# Side-chain requirements of a minibinder against a Rieske domain

The target is a Rieske domain-containing protein from the Terrabacteria group, possibly one domain of a longer chain.

Target sequence: MSWTKVLSVDSLAPGARQVVKVGENSILLINNNGQFHAVGNRCPHLKLSMTKGQITEDGAIVCPWHRSSFDLCSGAVKDWITWPPVVNKAMAAVSQPQALPVYPLRIEDGSIWIDA

The starting design is a 94-residue helical minibinder: SRKKLLDYAEKLYKESYKKLPPEYKKNAKKLRLLYNLFMIWLAETGVDDEEDIEKAIEFELKVTALIFPSEEVKNIIRKLRRKMWEFAKEYRKQ

The predicted pose of the binder on its target:
């Protein structure tokens, strides 16, 4: 793993997000009210895009596909496959909960660096 | 508007209902709900990566086979989900 400069900090305003690619990793950068996060942009469930995921008041990101939720700081699973109703329990039964990757992030000299 | 999305989902639901085996029709309300939720979800999330959509459809079909173990039902649902996705793509261009 190595540190990569990926973005000017000023280009990621509060509430904004941006996908960057470091090697083979697709990484979602998030500025959550001044708190910066770098998480995997592929949901652990089916490797579908996290780009449109909602961020909760308690600091989780919710996968837009089946609403698994992950702590932004640790990537730990908070909820696994909670949508759609009727079939969500069956969907959970055929899958294994997995954490969302979280990447170390540093701001130096006005730039965002990620250790991926 | 959501009215256009729900009207189309209702059309597809009615078409699929005619094709369902009699023993599966007792789940009609649940199927209708899933059609409406899936249609709204496709249109409003803005997902349109074709590879991602195909993965999501195939996973739903895998789950559907656990509940409705019929290849005929699976094929009906696959075709309808692809129609929904194409409709949602055009809806979002407006």
């Amino acid at each position: 793993m190595s540190w990569t400069k990926v973005l000017s900090v000023d280009s990621l305003a509060p509430g904004a997000r941006q996908v960057v690619k470091v090697g083979e990793n697709s990484i979602l950068l998030i500025n959550n009210n001044g708190q910066f996060h770098a998480v995997g942009n592929r949901c652990p469930h089916l490797k579908l895009s996290m780009t449109k995921g909602q961020i909760t008041e308690d600091g989780a990101i919710v996968c837009p596909w089946h609403r698994s939720s992950f702590d932004l700081c640790s990537g730990a699973v908070k909820d696994w496959i909670t949508w759609p109703p009727v079939v969500n329990k069956a969907m959970a039964a055929v899958s294994q909960p997995q954490a969302l990757p979280v990447y170390p992030l540093r701001i130096e000299d006005g730039s965002i660096w990620i250790d991926a | 508007s959501r009215k256009k999305l729900l009207d189309y989902a209702e059309k597809l639901y009615k078409e699929s209902y005619k094709k369902l085996p009699p023993e599966y029709k007792k789940n009609a309300k649940k199927l209708r709900l899933l059609y409406n939720l899936f249609m709204i979800w496709l249109a409003e999330t803005g997902v349109d990566d074709e590879e991602d959509i195909e993965k999501a459809i195939e996973f739903e079909l895998k789950v559907t086979a656990l509940i409705f173990p019929s290849e005929e039902v699976k094929n009906i649902i696959r075709k309808l989900r692809r129609k929904m996705w194409e409709f949602a793509k055009e809806y979002r261009k407006q």

All structures and binding outcomes described here are computed predictions, not measurements.

The site comprises target loops around Arg42 to Lys52, Pro64 to His66 and Trp83 to Val86, together with helical residues Val87, Ala90, Met91 and Val94. The binder presents its second and third helices and the loop between them. Each mutant is made from, and compared with, the best design so far, termed the parent sequence.

## 1. Leu33→Gly and Thr45→Glu

Together, Leu33→Gly and Thr45→Glu are likely to be highly detrimental to binding. Both original residues lie in helix 2 and only graze the target, Leu33 at Val86 and Thr45 at Lys52 and Pro64. The mutant cannot be placed with confidence. Glycine may destabilize the helix, or glutamate may suit the interface edge poorly, but the two effects cannot be separated.

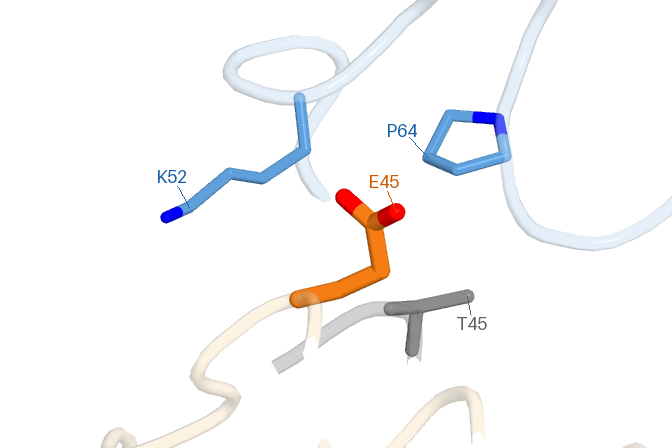
Thr45→Glu near target Lys52 and Pro64, with the old side chain gray, the new one orange and target residues blue. In every panel, a dashed line is a polar contact in that particular model; the text counts only contacts that most of the models share.

## 2. Leu37→Phe and Val47→Tyr

Where Leu37→Phe and Val47→Tyr are made, predicted affinity falls. In helix 2, Phe37 extends the leucine's contact with target Pro85 to Trp83 and Pro84. In the loop, Tyr47 keeps the valine's contact with target Trp65 and hydrogen-bonds to Ser49 and the Lys52 backbone. Binder Asp52, however, loses its own bond to the Ser49 backbone, so the new contacts may come at the expense of a better arrangement.

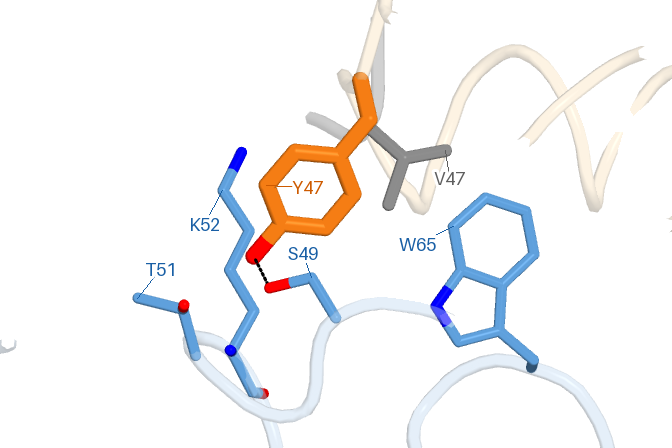
Val47→Tyr with target Ser49, Thr51, Lys52 and Trp65.

## 3. Phe59→Asn

Phe59→Asn greatly weakens the predicted interaction. From helix 3, the phenylalanine rests against target His45, Leu46, Met91 and Val94, a largely nonpolar patch. A small polar amide probably cannot cover this surface, and no reliable binding mode emerges.

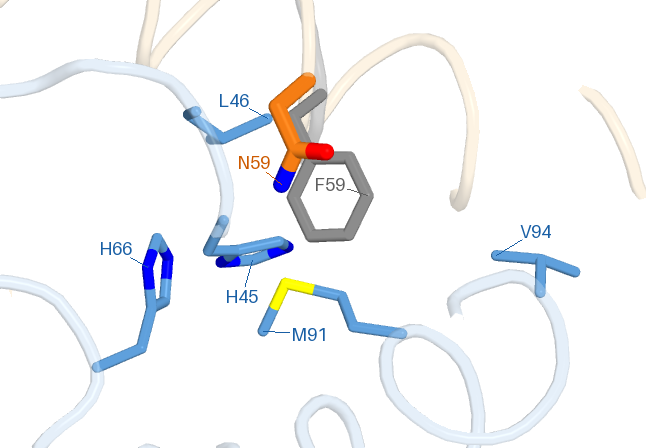
Phe59→Asn with target His45, Leu46, His66, Met91 and Val94.

## 4. Ala56→Ile

According to the model, Ala56→Ile likely has little effect on binding. This helix 3 position exchanges contact with target Trp65 for Leu48, and the binder shifts. Its Trp41 now bonds to the backbone of target Trp65 instead of Pro64, its Leu37 moves from Pro85 to Val87, and its Asp52 loses a salt bridge to Arg42. Gains and losses appear to cancel, and the edit is not retained.

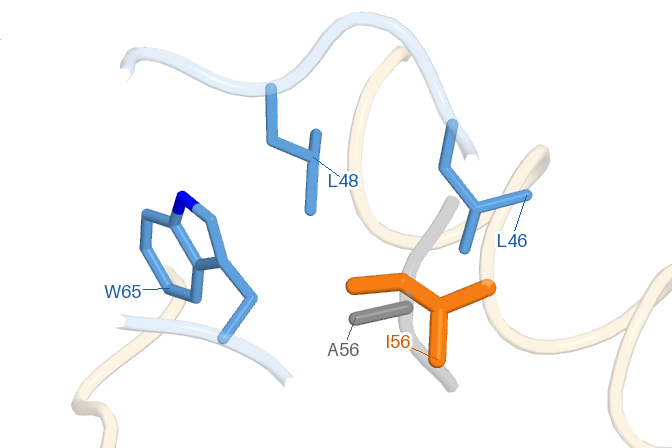
Ala56→Ile with target Leu46, Leu48 and Trp65.

## 5. Lys55→Ile

Lys55→Ile is likely beneficial for binding relative to the parent sequence. The helix 3 lysine lies against target Leu48, whereas isoleucine reaches both Leu46 and Leu48. A branched hydrocarbon plausibly matches these leucines better than a flexible, charged side chain. This mutant becomes the parent sequence.

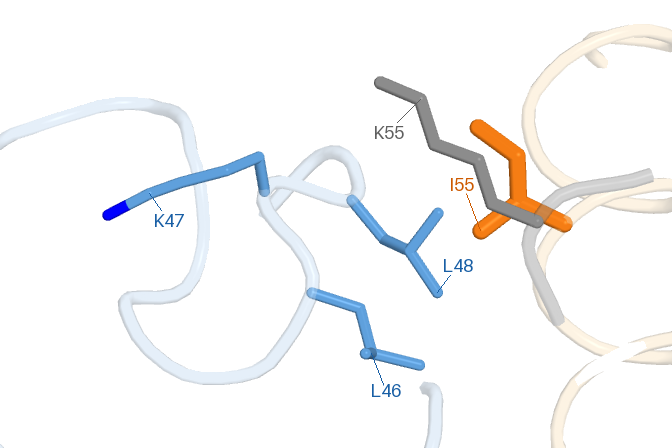
Lys55→Ile with target Leu46, Lys47 and Leu48.

## 6. Leu37→Ser

With Leu37→Ser, predicted affinity drops sharply. Serine replaces the leucine's nonpolar contact with target Pro85 by a hydrogen bond to that residue's backbone. Elsewhere, binder Leu34 leaves target Pro84, binder Thr45 leaves Pro64, and binder Trp41 loses its bond to the Pro64 backbone. In this sequence, one new bond apparently cannot offset a loosening along helix 2.

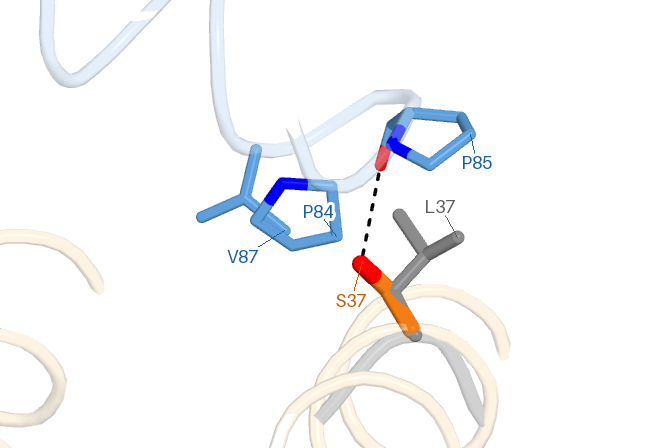
Leu37→Ser near target Pro84, Pro85 and Val87, with the old binder laid onto the new pose.

## 7. Val47→Pro and Phe59→His

The combination of Val47→Pro and Phe59→His severely weakens the predicted interaction. In the parent sequence, Val47 touches target Pro64 and Trp65 while Phe59 covers the patch around Leu46 and Met91. The mutant has no dependable placement. Proline constrains the loop and histidine is more polar than phenylalanine, so either could be responsible.

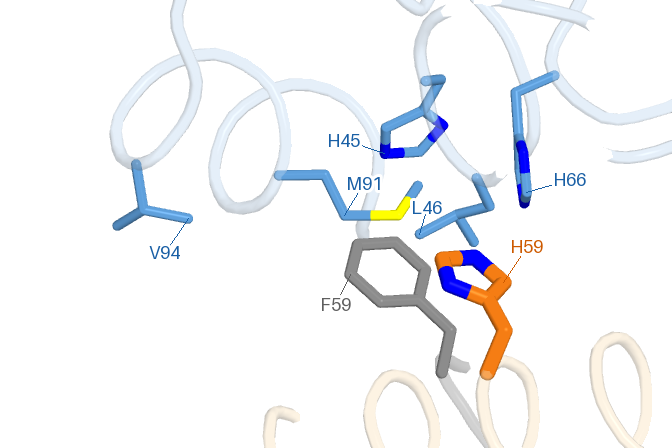
Phe59→His with target His45, Leu46, His66, Met91 and Val94.

## 8. Ile55→Arg

The model indicates that Ile55→Arg greatly diminishes binding. Isoleucine's fit against target Leu46 and Leu48 gives way to an uncertain complex. Since lysine was tolerated here, positive charge alone is an insufficient explanation. The bulkier guanidinium group may be harder to accommodate beside the leucines and near target Arg42 and Lys47.

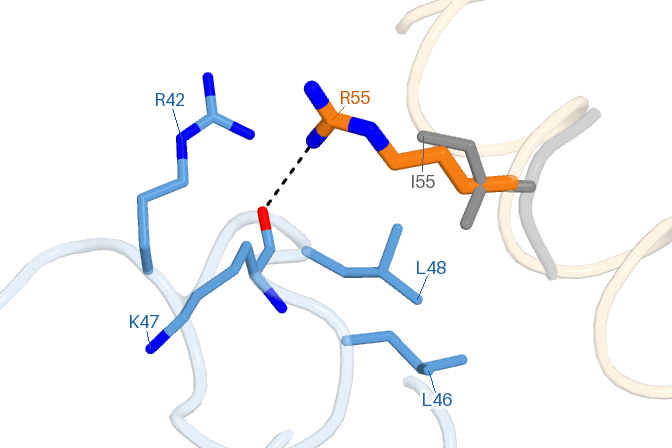
Ile55→Arg with target Arg42, Leu46, Lys47 and Leu48.

## 9. Ser16→Ala

Ser16→Ala is likely to be strongly detrimental to binding. The serine belongs to helix 1 and has no steady contact with the target, yet the mutant cannot be positioned reliably. The interface contacts do not explain this result.

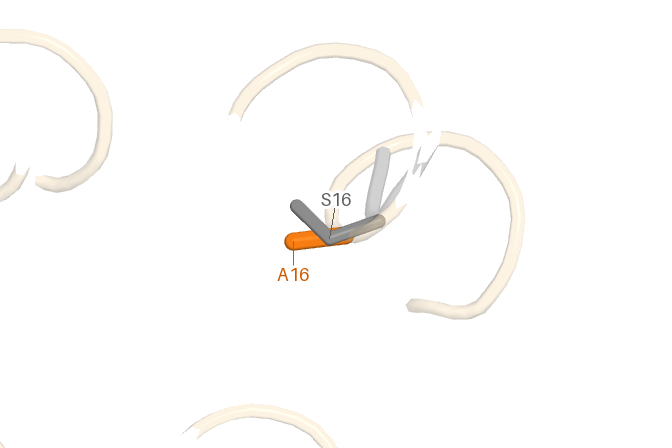
Ser16→Ala, with the mutant laid onto the earlier design's pose and no target residue close enough to be drawn.

## 10. Leu34→Val and Asp52→Thr

When Leu34→Val and Asp52→Thr are made together, expected affinity falls steeply. Leu34, in helix 2, meets target Pro84 and Val86. Binder Asp52, in helix 3, forms a salt bridge with target Arg42, bonds to the Ser49 backbone and touches Leu48 and Trp65. Threonine cannot form that salt bridge and valine has less reach than leucine, so either edit may explain why no convincing complex is found.

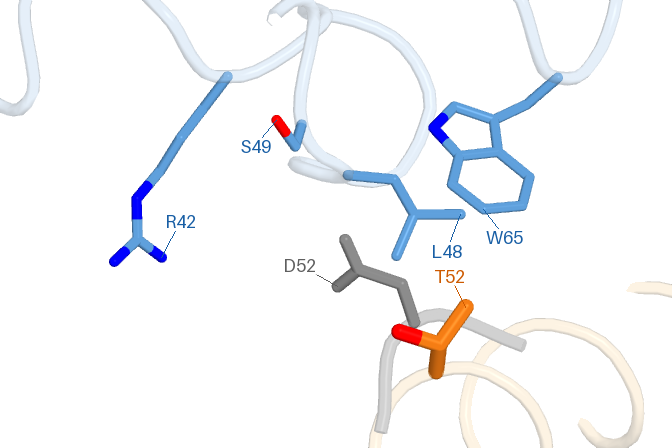
Asp52→Thr with target Arg42, Leu48, Ser49 and Trp65.

## 11. Trp41→Glu

Trp41→Glu markedly weakens the predicted interaction. This helix 2 tryptophan nestles against target Pro64, Trp65 and Trp83 and donates a hydrogen bond to the Pro64 backbone. Glutamate offers neither the broad ring nor the donor, and would bring charge among nonpolar groups. These differences probably account for the loss of a well-defined complex.

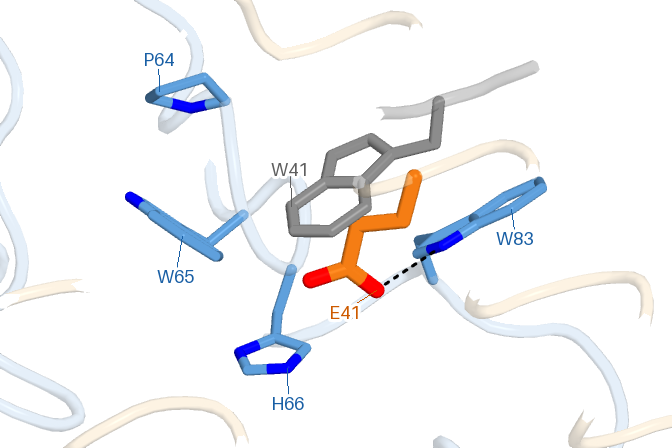
Trp41→Glu with target Pro64, Trp65, His66 and Trp83.

## 12. Trp41→Phe and Phe59→Asn

In the model, Trp41→Phe with Phe59→Asn greatly diminishes binding. Phe41 remains aromatic but cannot bond to the target Pro64 backbone, while Asn59 removes the ring that covers target Leu46 and Met91. No trustworthy pose results. Because Phe59→Asn alone was already very damaging in the starting design, little can be inferred about phenylalanine at position 41.

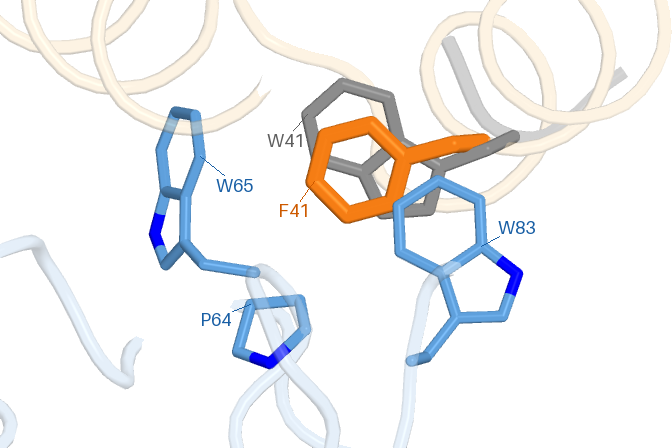
Trp41→Phe near target Pro64, Trp65 and Trp83, with the mutant laid onto the earlier design's pose.

## 13. Val47→Leu

Val47→Leu is likely very unfavorable for binding relative to the parent sequence. The loop valine sits against target Pro64 and Trp65, and with leucine the binder's placement becomes uncertain. Both residues are hydrophobic, and the larger tyrosine still allowed a defined complex in mutant 2, so shape or loop conformation may matter more than size.

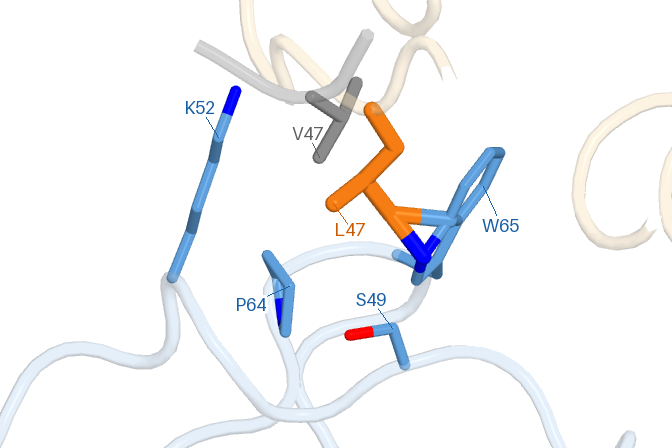
Val47→Leu with target Ser49, Lys52, Pro64 and Trp65.

## 14. Phe38→Trp and Phe59→Ile

Where Phe38→Trp accompanies Phe59→Ile, predicted affinity declines steeply. Phe38, in helix 2, has no consistent target contact in the parent sequence, whereas Phe59 spans target His45, Leu46, Met91 and Val94. The mutant adopts no reliable pose. Isoleucine may lack the ring's reach, or tryptophan may crowd the binder's own packing.

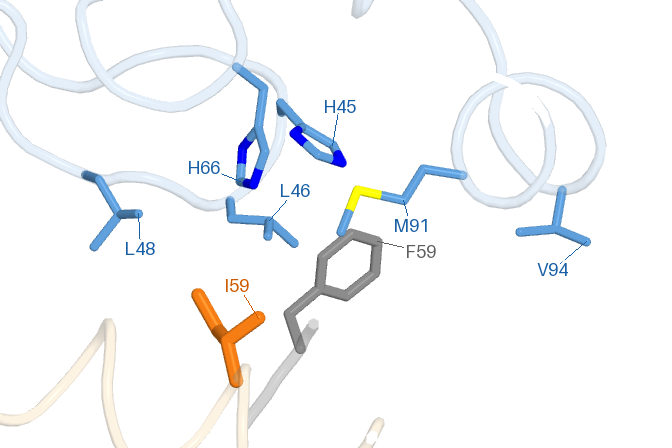
Phe59→Ile with target His45, Leu46, Leu48, His66, Met91 and Val94.

## 15. Leu37→Ser and Glu60→His

The pairing of Leu37→Ser and Glu60→His strengthens the predicted interaction. Ser37 again bonds to the target Pro85 backbone, and also touches Val86. In helix 3, Glu60 contacted only target Met91; histidine keeps that contact, adds Pro84 and hydrogen-bonds to His66. Binder Trp41 moves its backbone bond from target Pro64 to Trp65.

Leu37→Ser alone was strongly unfavorable in this same parent sequence, so His60 makes the difference, perhaps by linking separate parts of the site. Whether the serine helps once histidine is present is untested. Both edits are carried forward.

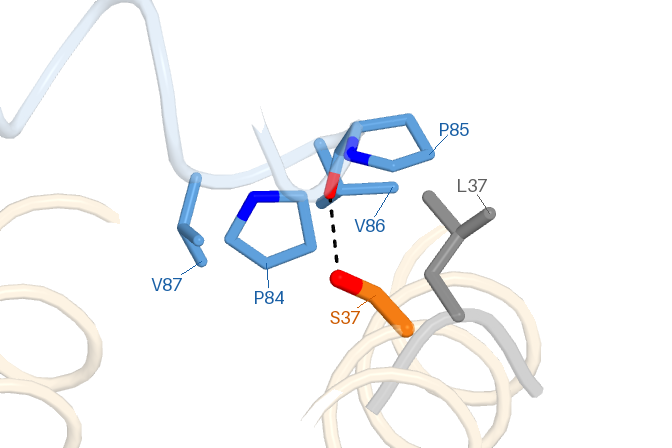
Leu37→Ser near target Pro84, Pro85, Val86 and Val87, with the old binder laid onto the new pose.

## 16. Ala56→Asp

The model suggests that Ala56→Asp enhances binding. Aspartate preserves the alanine's contact with target Trp65 and adds a hydrogen bond to His66. Helix 2 readjusts: Ser37 loses its bond to target Pro85, while Lys30, Leu33 and Leu34 gain contacts with target Val86, Pro85 and Pro84, respectively. Since isoleucine brought no gain in the starting design, this position seems to reward a polar partner for His66 more than bulk. The edit joins the parent sequence.

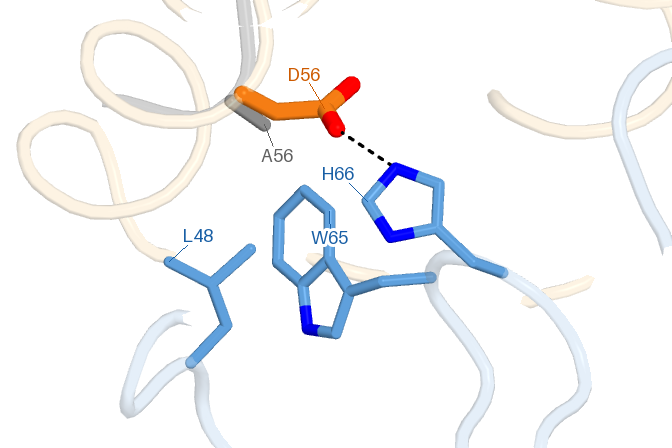
Ala56→Asp with target Leu48, Trp65 and His66.

## 17. Leu34→Tyr

Leu34→Tyr is likely detrimental to binding. The leucine lies on target Pro84 and Pro85, whereas tyrosine meets Val86 and Val87 instead. Binder His60 and Ile67 gain contacts, but binder Phe38 loses target Trp83. The larger ring may draw helix 2 away from a closer fit to the proline-rich loop.

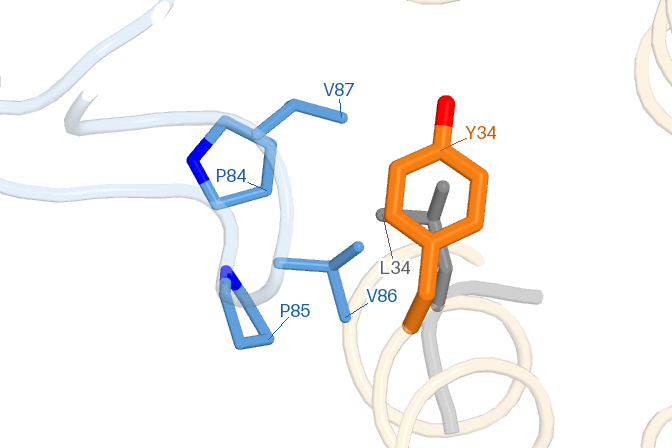
Leu34→Tyr with target Pro84, Pro85, Val86 and Val87.

## 18. Val47→Ala

With Val47→Ala, expected affinity drops substantially. Valine touches target Lys52, Pro64 and Trp65, while alanine retains only Trp65. Removing two methyl groups probably leaves this corner underfilled. Given the result with leucine, the position appears to favor valine's particular shape.

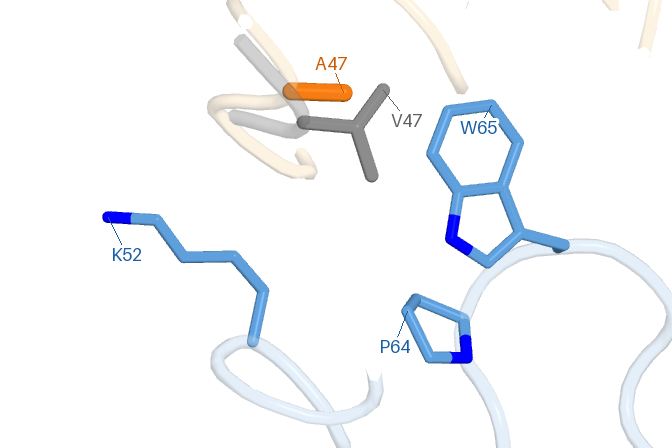
Val47→Ala with target Lys52, Pro64 and Trp65.

## The final design and the preferences of the site

Mutant 16 is the best design overall, carrying Leu37→Ser, Lys55→Ile, Ala56→Asp and Glu60→His. Its interface is modelled with confidence, and its predicted binding is far better than that of the starting design.

Final sequence: SRKKLLDYAEKLYKESYKKLPPEYKKNAKKLRLLYNSFMIWLAETGVDDEEDIEIDIEFHLKVTALIFPSEEVKNIIRKLRRKMWEFAKEYRKQ

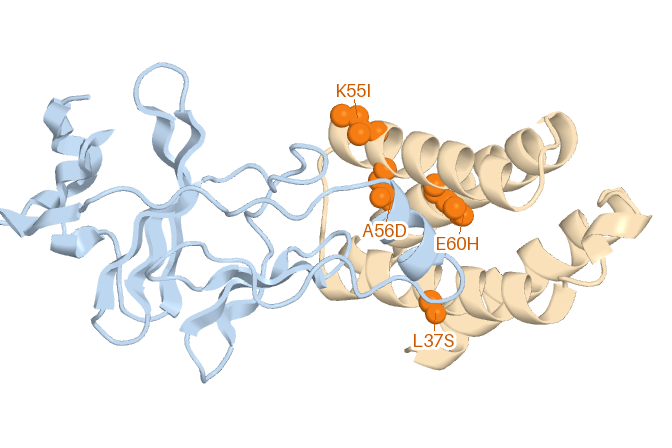
The whole final complex, with the target pale blue, the binder pale orange and side chains that differ from the start shown as orange spheres.

The predictions favor two aromatic anchors on the binder: Trp41 against target Pro64, Trp65 and Trp83, and Phe59 against target His45, Leu46, Met91 and Val94. Around these, they favor aliphatic side chains of the appropriate shape, with Val47 beside target Pro64 and Trp65, Ile55 on Leu48, and Leu34 on Pro84 and Pro85.

The favored polar groups have specific partners. Binder Asp56 bonds to target His66, and binder Asp52 pairs with Arg42 and the Ser49 backbone, although Asp52 was never changed alone. Ser37 is favored only in the company of His60, which itself keeps no steady target contact in the final model.

The predictions argue against small polar or charged replacements for the anchors, arginine at position 55, tyrosine at 34, and leucine or alanine at 47. Even Ser16, away from the interface, is best left unchanged. Additional contacts seem worthwhile only when they leave the binder well seated against target Trp65, the Trp83 to Val86 loop and the patch around Leu46 and Met91.